Nanobody changes against a tick BEN domain-containing protein

The target is BEN domain-containing protein 5-like, from Rhipicephalinae.

Target sequence: MAPHSGPSKDSLFVKDLLLGIWPKDQLKNRSLQGKRCPRFPDRPAKAPLTPWKVEVMRDCYRRRLQRQGIPETLMPAALKQLNHFVVEKLADLERLAKR

Starting nanobody, numbered sequentially along the chain like the target: QVQLVESGGGLVQAGGSLRLSCAVSGRISSIFAMGWFRQAPGKEREFVATILIRYGTTLYADSVKGRFTISRDTAKNMVFLQMNSLKIEDTALYYCAVLKYLPDPLKIPDSDIAYWGQGTQVTVSS

The predicted pose of the binder on its target:
């Protein structure tokens, strides 16, 4: 049985994946794509999450969406929500580390 | 503590097939990921395949894609590696492992692996 079944738990599914694929200390000061933050252009760009691991995470999320019946024509748009969950979790981890 | 027992290794001719099995003493449904790794004499241990147990997602090293298939049977607490179209360069000691995290395929730090099996030898002859 896939973890966190049902559409209302998509965020938990992705965040659980993130912590299983990477150790928590390897998620600190990281970004999804390694792009510089426009609000703070003087800061160095954060290192991206390892690309092949990101593809693993995308594949897991794609399979979940397929089990939920998302049509392949809608899959690219549905997969973009993965990015939002990852960015949100990385931001949460940075906030907790500043405490 | 989880114990891992590999089996199914042996001598096989190039182009042949073998199926490796890994019996797990605990419930694999509680494990995030399991994988197969291999080490040839004089070489570093390398990644072969991973399965994310509850997700069903599989990963393969480029050198084995299309030839090897990792699978699981959660009811039997087993993980398998089906190896087809074997090549001489597949000769190695093959290890089953429980992963804490998904290791870098070029580098397998001990901190990413929770438990290793003792290995099963696969020898591919011409």
């Amino acid at each position: 049985m896939a973890p966190h079944s049902g559409p209302s738990k998509d965020s938990l599914f992705v965040k659980d994946l993130l912590l299983g694929i990477w150790p928590k200390d390897q998620l600190k000061n990281r970004s999804l794509q390694g792009k510089r933050c426009p609000r703070f252009p003087d800061r160095p760009a954060k290192a991206p999450l390892t690309p092949w691991k990101v593809e693993v995470m995308r594949d897991c999320y794609r399979r979940r969406l397929q089990r939920q019946g998302i049509p392949e024509t809608l899959m690219p748009a549905a997969l973009k929500q993965l990015n939002h969950f990852v960015v949100e979790k990385l931001a949460d981890l940075e906030r907790l580390a500043k405490r | 503590q989880v114990q891992l027992v590999e089996s199914g290794g042996g001598l096989v001719q190039a182009g042949g097939s073998l199926r490796l099995s890994c019996a797990v003493s605990g419930r694999i449904s509680s494990i995030f990921a399991m994988g197969w790794f291999r080490q040839a004499p004089g070489k570093e241990r390398e990644f072969v395949a991973t399965i994310l147990i509850r997700y069903g997602t599989t990963l393969y090293a480029d050198s084995v894609k299309g030839r090897f298939t990792i699978s699981r049977d959660t009811a039997k607490n087993m993980v398998f590696l089906q190896m087809n179209s074997l090549k001489i360069e597949d000769t190695a000691l093959y290890y089953c492992a429980v992963l804490k995290y998904l290791p870098d395929p070029l580098k397998i730090p001990d901190s990413d692996i929770a438990y290793w099996g003792q290995g099963t030898q696969v020898t591919v002859s011409s």

Every structure and binding outcome here comes from prediction, and none has been measured.

Would F32V+R54Q be a step backward from the starting design, our first reference? The binder's Phe32, in CDR1, rests against target Leu17, Gly20 and Ile21, while its Arg54, in CDR2, makes no lasting contact. Yes, predicted binding worsens sharply. The candidate cannot be placed on the target with confidence. Valine may be too short to cover that nonpolar patch, though the two changes cannot be judged separately.

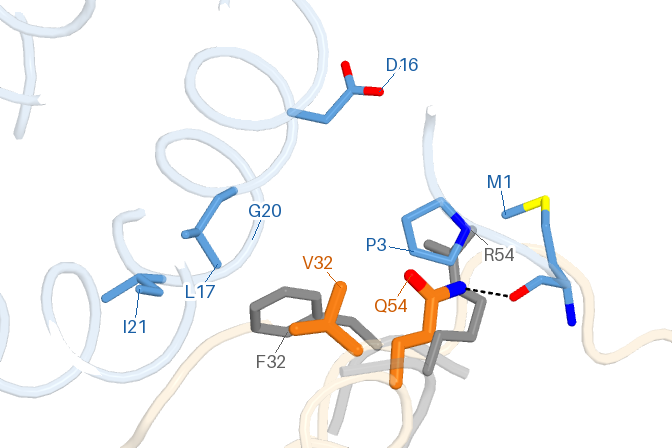
F32V+R54Q near target Asp16, Leu17, Gly20 and Ile21, with old side chains gray, new ones orange and target residues blue. Throughout, dashed lines are the polar contacts of just the one model drawn; the description keeps to bonds found in a majority of the models.

Would Y55R+Y101N likely compromise the binder's hold? Tyr55 in CDR2 lies against target Phe13, Leu17 and Cys60, and Tyr101 in CDR3 against target Trp22 and Pro23. Yes, the predicted hold is far weaker. No reliable arrangement emerges. Both changes put a polar, nonaromatic side chain where a ring meets nonpolar surface, so either could be responsible.

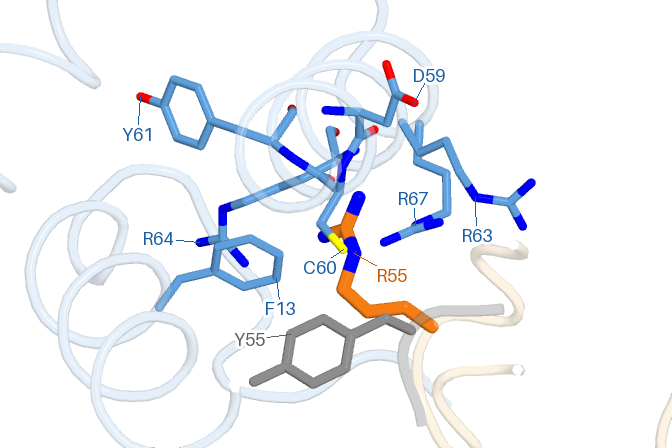
Y55R, laid onto the earlier design's pose, near target Phe13, Cys60 and Arg63.

Is Y101W alone worth pursuing for binding? Here the binder's tyrosine, next to the target's Trp22 and Pro23 loop, gives way to a larger ring system. Yes, it is predicted to bind better, and it becomes the reference. Trp101 keeps the same partners, although binder Leu59 loses touch with target Trp52. The broader indole probably covers the loop more fully, and proline rings sit well against aromatic faces.

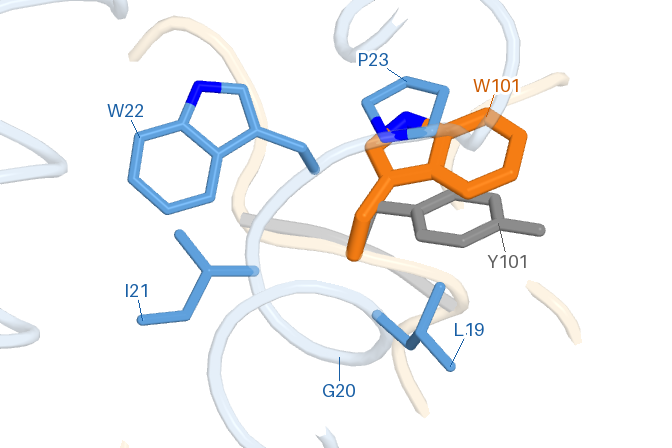
Y101W beside target Ile21, Trp22 and Pro23.

Does P103V gain or lose affinity? The binder's Pro103, in CDR3, only grazes target Trp52. Neither: predicted affinity is about the same, and the reference stands. Valine is just as peripheral, and an added contact between binder Leu102 and target Lys53 brings no clear benefit. The loop apparently does not depend on proline's rigidity here.

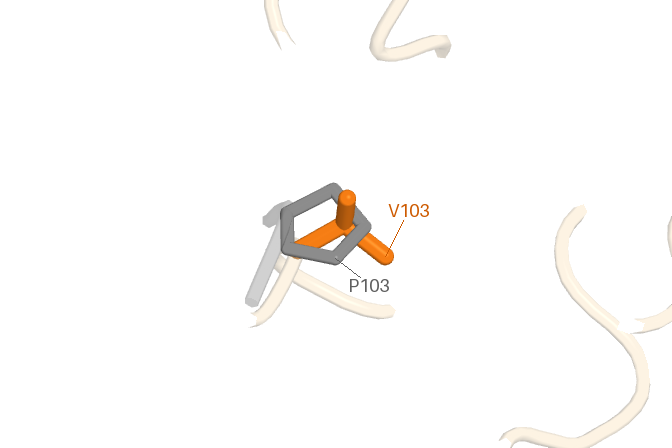
P103V, with no target residue close enough to be drawn.

Is Y55W+L102F expected to increase affinity? Binder Tyr55 covers target Phe13, Leu17 and Cys60. Leu102, in CDR3, nestles among target Ile21, Trp52 and Val56, while its backbone hydrogen-bonds to Lys53 and to the backbone of Ile21. No, a large decrease is expected. The complex has no trustworthy structure. Both side chains grow, so crowding is plausible at either site.

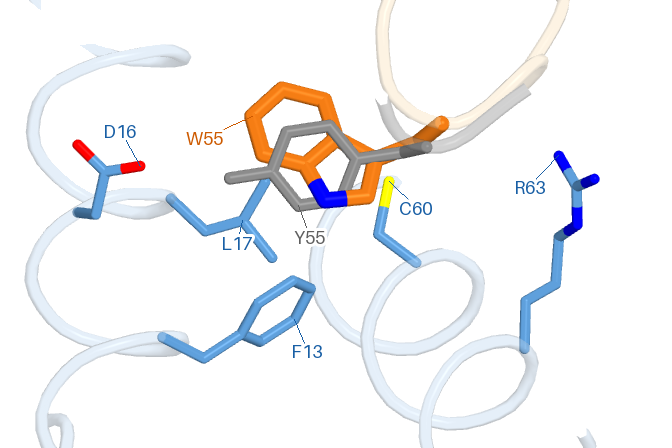
Y55W near target Phe13, Asp16, Leu17 and Cys60.

Does Y55W+L102K compromise recognition of the target? The same binder residues are replaced, Tyr55 by target Phe13 and Leu17, and Leu102 among target Ile21, Trp52 and Val56. Yes, predicted recognition suffers badly. Again the binding arrangement is uncertain. Lysine would bring a charge into greasy surroundings near the target's own Lys53, but Trp55 is common to both candidates and could also be the cause.

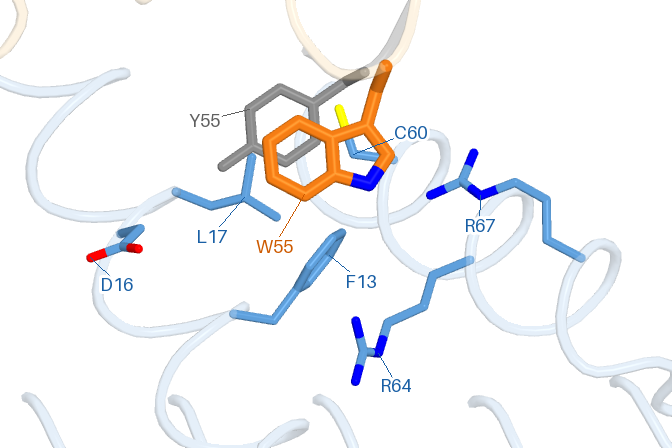
Y55W, laid onto the earlier design's pose, near target Phe13, Leu17 and Cys60.

Would L102V be a step backward? It shortens the binder side chain that reaches target Ile21, Trp52 and Val56. Yes, predicted binding worsens. Val102 keeps the backbone hydrogen bonds and touches target Ile21, Trp52 and Lys53, but no longer reaches Val56. Added contacts from binder Thr57 to target Asp59, and binder Asp104 to target Trp52, do not compensate. Leucine's length seems to matter for filling this space.

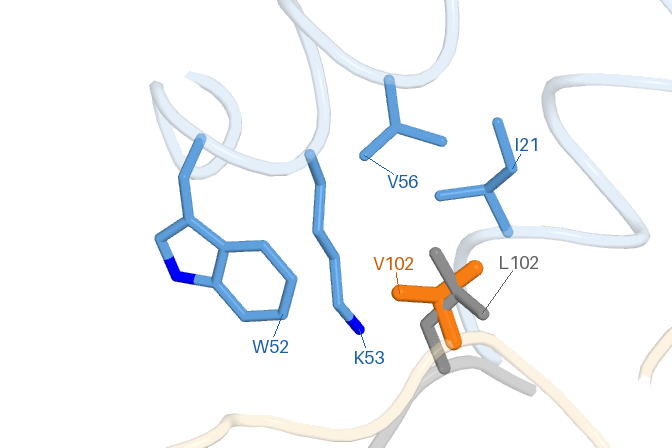
L102V among target Ile21, Trp52, Lys53 and Val56.

Would L59W likely compromise the hold? In the reference, the binder's Leu59 in CDR2 leans on target Val56. Yes, the modelled hold weakens greatly. Trp59 touches both Val56 and Trp52 of the target, so the contacts do not explain the loss. The bulky ring may fit awkwardly against the helix, and touching more of the target is no guarantee of improvement.

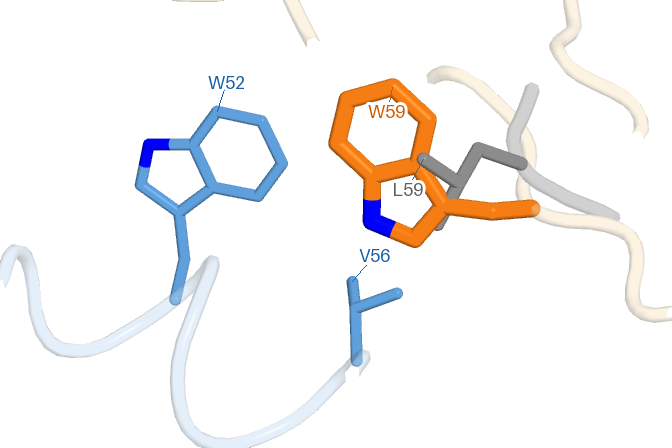
L59W beside target Trp52 and Val56.

Is Y55H+L106D worth pursuing? Binder Tyr55 sits against target Phe13, Leu17 and Cys60, whereas Leu106 in CDR3 has no consistent partner. Yes, better binding is predicted, and this becomes the reference, with Trp101 retained. His55 keeps tyrosine's partners and adds a hydrogen bond to target Asp16. That aspartate now also forms a salt bridge with binder Arg54 and touches binder Phe32, while Asp106 stays clear of the target. A compact ring with polar nitrogens plausibly suits a nonpolar patch bordered by an acid, though the gain belongs to the pair of changes.

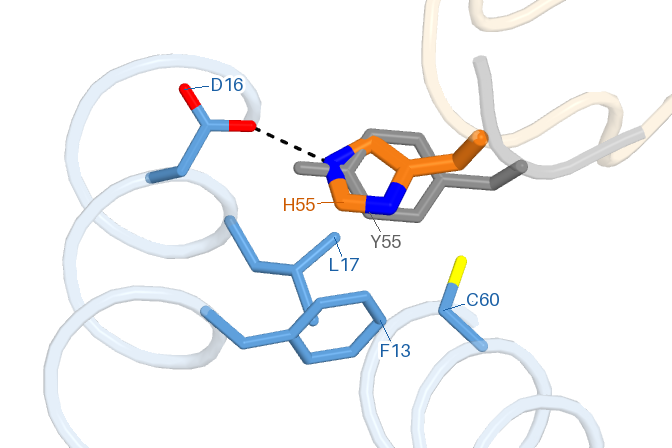
Y55H among target Phe13, Asp16, Leu17 and Cys60.

Does H55Q+P103E gain or lose affinity? The binder's His55 bonds to target Asp16 and lies against Phe13, Leu17 and Cys60, and its Pro103 just brushes target Trp52. It loses a great deal of predicted affinity. No dependable complex results. Glutamine can donate a hydrogen bond but lacks a flat ring, which may matter, although the new charge at 103 could contribute too.

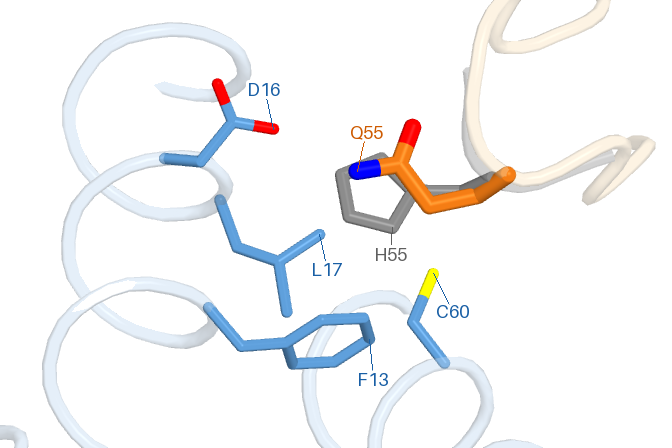
H55Q, laid onto the earlier design's pose, near target Phe13, Asp16, Leu17 and Cys60.

Is F32H+D104R expected to increase affinity? Binder Phe32 spans target Asp16, Leu17, Gly20 and Ile21, and Asp104 in CDR3 hardly reaches target Trp52. No, a steep decrease is expected. His32 meets only target Leu19 and Gly20, and Arg104 remains marginal. The backbone hydrogen bond from binder Leu102 moves from target Ile21 to Gly20. This suggests that the binder slips along the helix, perhaps because histidine is too polar for phenylalanine's seat, but the charge reversal cannot be ruled out.

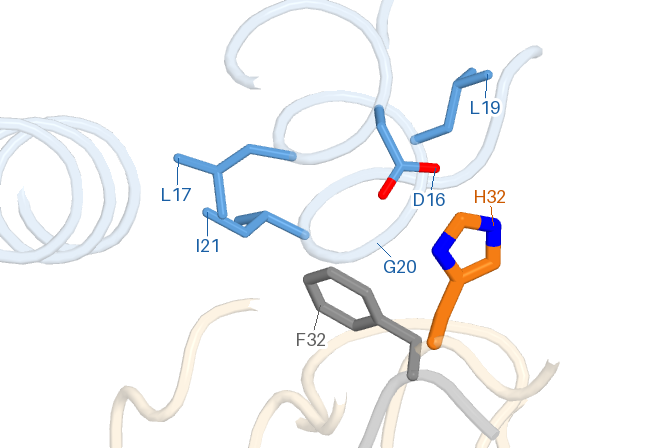
F32H near target Leu17, Leu19, Gly20 and Ile21.

Does P103V compromise recognition now that the reference carries His55 and Asp106? The binder's Pro103 still sits at the fringe of target Trp52. No, predicted recognition is essentially unaffected, and proline stays. Valine again makes only glancing contact, consistent with a side chain that contributes little.

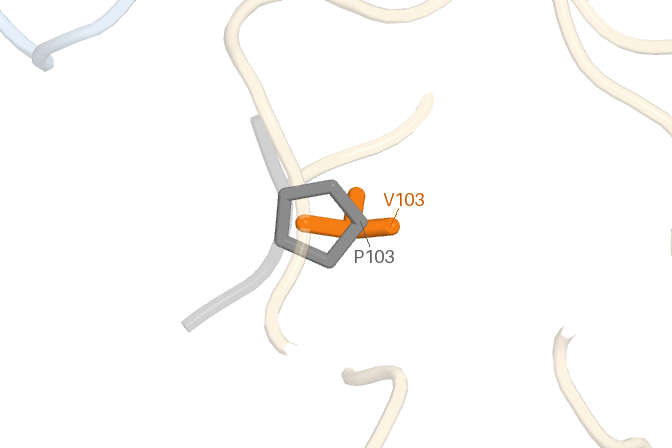
P103V, with no target residue near enough to appear.

Would F32Y be a step backward? It adds just a hydroxyl to the binder ring lying over target Asp16, Leu17, Gly20 and Ile21. Yes, a long step backward in predicted binding. The candidate finds no convincing position on the target, and this time a single change is responsible. Glycine lets a ring come very close to a helix, and such a snug site may offer neither room nor a partner for the hydroxyl.

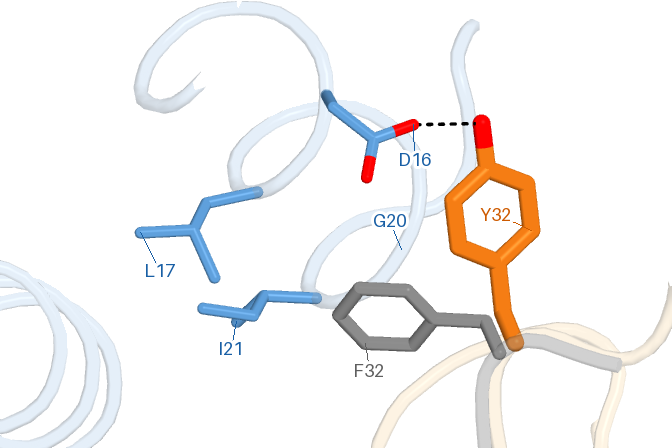
F32Y beside target Asp16, Leu17, Gly20 and Ile21.

Would L102F on its own likely compromise the hold? Binder Leu102 fits among target Ile21, Trp52 and Val56, with backbone hydrogen bonds to Ile21 and Lys53. Yes, the predicted hold is much poorer. The placement becomes unreliable even without Trp55. With valine apparently too short, phenylalanine is probably too bulky, and it may push the backbone away from its partners.

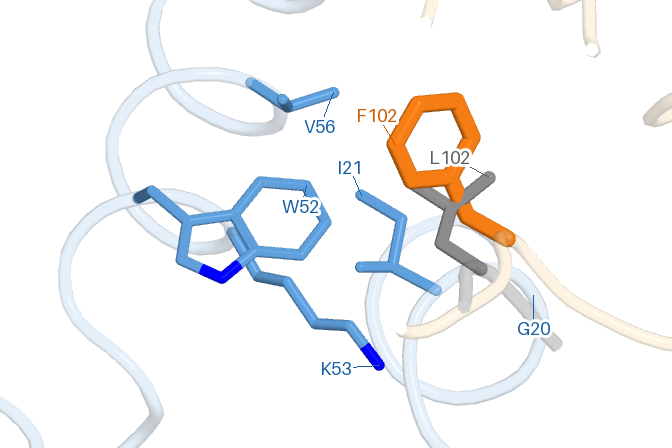
L102F among target Ile21, Trp52, Lys53 and Val56.

Is F32R+T57W worth pursuing? Binder Phe32 covers the target helix around Leu17, Gly20 and Ile21, and Thr57 in CDR2 touches target Cys60. No, it is predicted to bind worse. Arg32 meets target Leu19 and Gly20, and binder Leu102 switches its backbone bond from target Ile21 to Gly20, much as it did with His32. Trp57 reaches target Val56, Asp59 and Cys60 and hydrogen-bonds to Asp59, while binder Leu59 lets go of Val56. Losing Phe32 is the likelier cause, and tryptophan's own effect remains unknown.

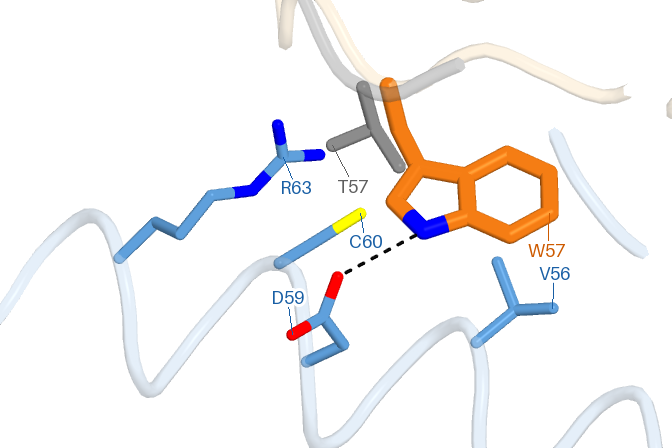
T57W near target Val56, Asp59, Cys60 and Arg63.

Does G56W gain or lose affinity? The binder's Gly56, in CDR2, makes a backbone hydrogen bond to target Arg63. Neither: computed affinity hardly moves, so the reference keeps glycine. Trp56 lies against target Arg67 instead. One interaction may simply replace another, at a spot open enough to accept a large ring.

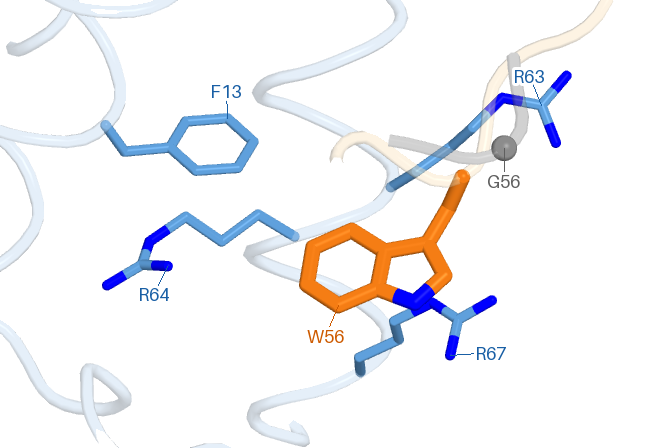
G56W near target Phe13, Arg63, Arg64 and Arg67.

Is T57K expected to increase affinity? Binder Thr57 touches target Cys60, next to the acidic Asp59. Yes, an increase is expected, and Lys57 joins the reference. It keeps the Cys60 contact, runs alongside target Asp59 and forms a salt bridge with it. Lysine probably suits the site because its hydrocarbon stem can rest on the helix while its charged tip meets the carboxylate.

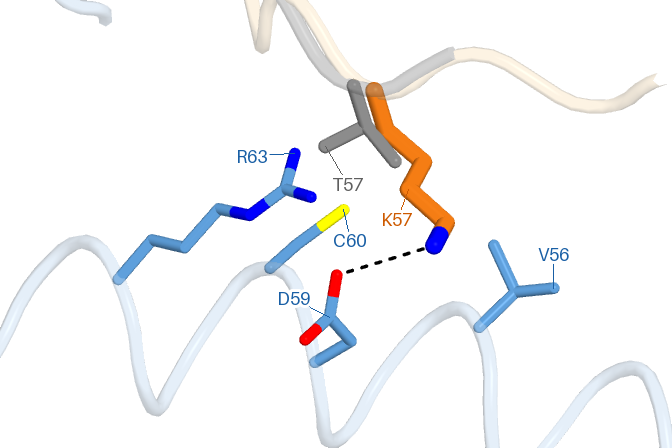
T57K near target Val56, Asp59, Cys60 and Arg63.

Does R54Y+K57L compromise recognition? Binder Arg54 forms a salt bridge with target Asp16, and binder Lys57 forms one with target Asp59 while touching Cys60. Yes, predicted recognition is poorer. Tyr54 contacts target Pro3, Leu57 contacts target Val56 and Asp59, and both salt bridges vanish. Binder His55 and Phe32 also lose their links to Asp16. Nonpolar contact seems a poor substitute for charge pairing here, though each change's share is unknown.

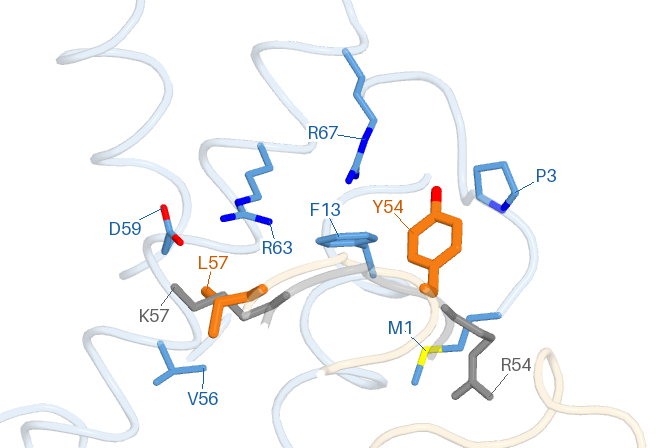
R54Y+K57L with target Pro3, Phe13, Val56 and Asp59.

Would H55V be a step backward? The binder's His55 rests against target Phe13, Leu17 and Cys60 and hydrogen-bonds to Asp16. Yes, predicted binding declines. Val55 keeps Phe13 and Cys60 but gives up Leu17 and the hydrogen bond. Binder Arg54 and Phe32 disengage from target Asp16 as well, and a new contact between binder Lys57 and target Arg63 does not make up for it. Histidine thus appears to support the whole arrangement around Asp16.

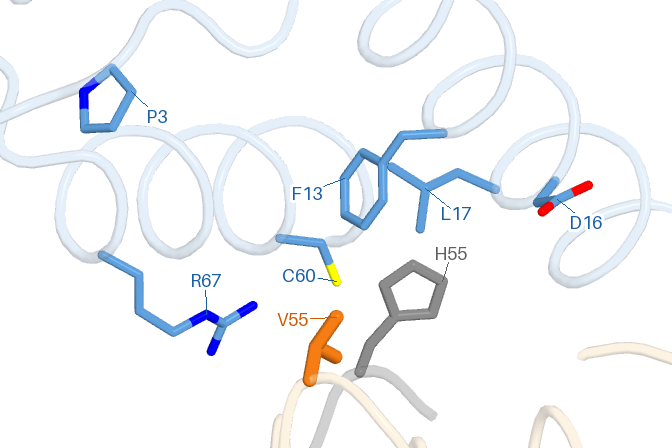
H55V near target Phe13, Asp16, Leu17 and Cys60.

The best design overall carries Y55H+T57K+Y101W+L106D. It is predicted to bind far better than the starting nanobody, with a confidently modelled interface.

Final sequence: QVQLVESGGGLVQAGGSLRLSCAVSGRISSIFAMGWFRQAPGKEREFVATILIRHGKTLYADSVKGRFTISRDTAKNMVFLQMNSLKIEDTALYYCAVLKWLPDPDKIPDSDIAYWGQGTQVTVSS

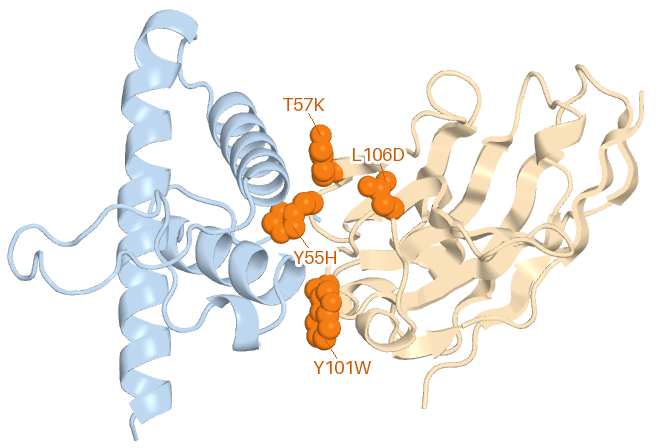
The whole final complex, with the target pale blue, the binder pale orange and side chains that differ from the start as orange spheres.

So what does this target want from a binder? The predictions favor closely fitted nonpolar side chains at the core: Phe32 over target Leu17, Gly20 and Ile21, and Leu102 between target Ile21 and Trp52, with its backbone bonded to Ile21 and Lys53. Around these, they favor a broad aromatic, Trp101, against target Trp22 and Pro23, and the modest Leu59 against target Val56. Binder Pro105 also touches target Trp52, but is never varied.

The predictions also favor partners for the target's aspartates. Binder His55 combines ring contact with a hydrogen bond to Asp16, Arg54 pairs with the same acid, and Lys57 pairs with Asp59. Binder Asp106 comes along with His55 and has no demonstrated role of its own, while Trp56 and Val103 are tolerated without gain.

What the predictions disfavor is even an added hydroxyl at binder position 32, valine or phenylalanine at 102, tryptophan at 59, valine at 55, and giving up the positive charges at 54 and 57 together. Matching size and charge to each site appears to count for more than adding hydrophobic bulk.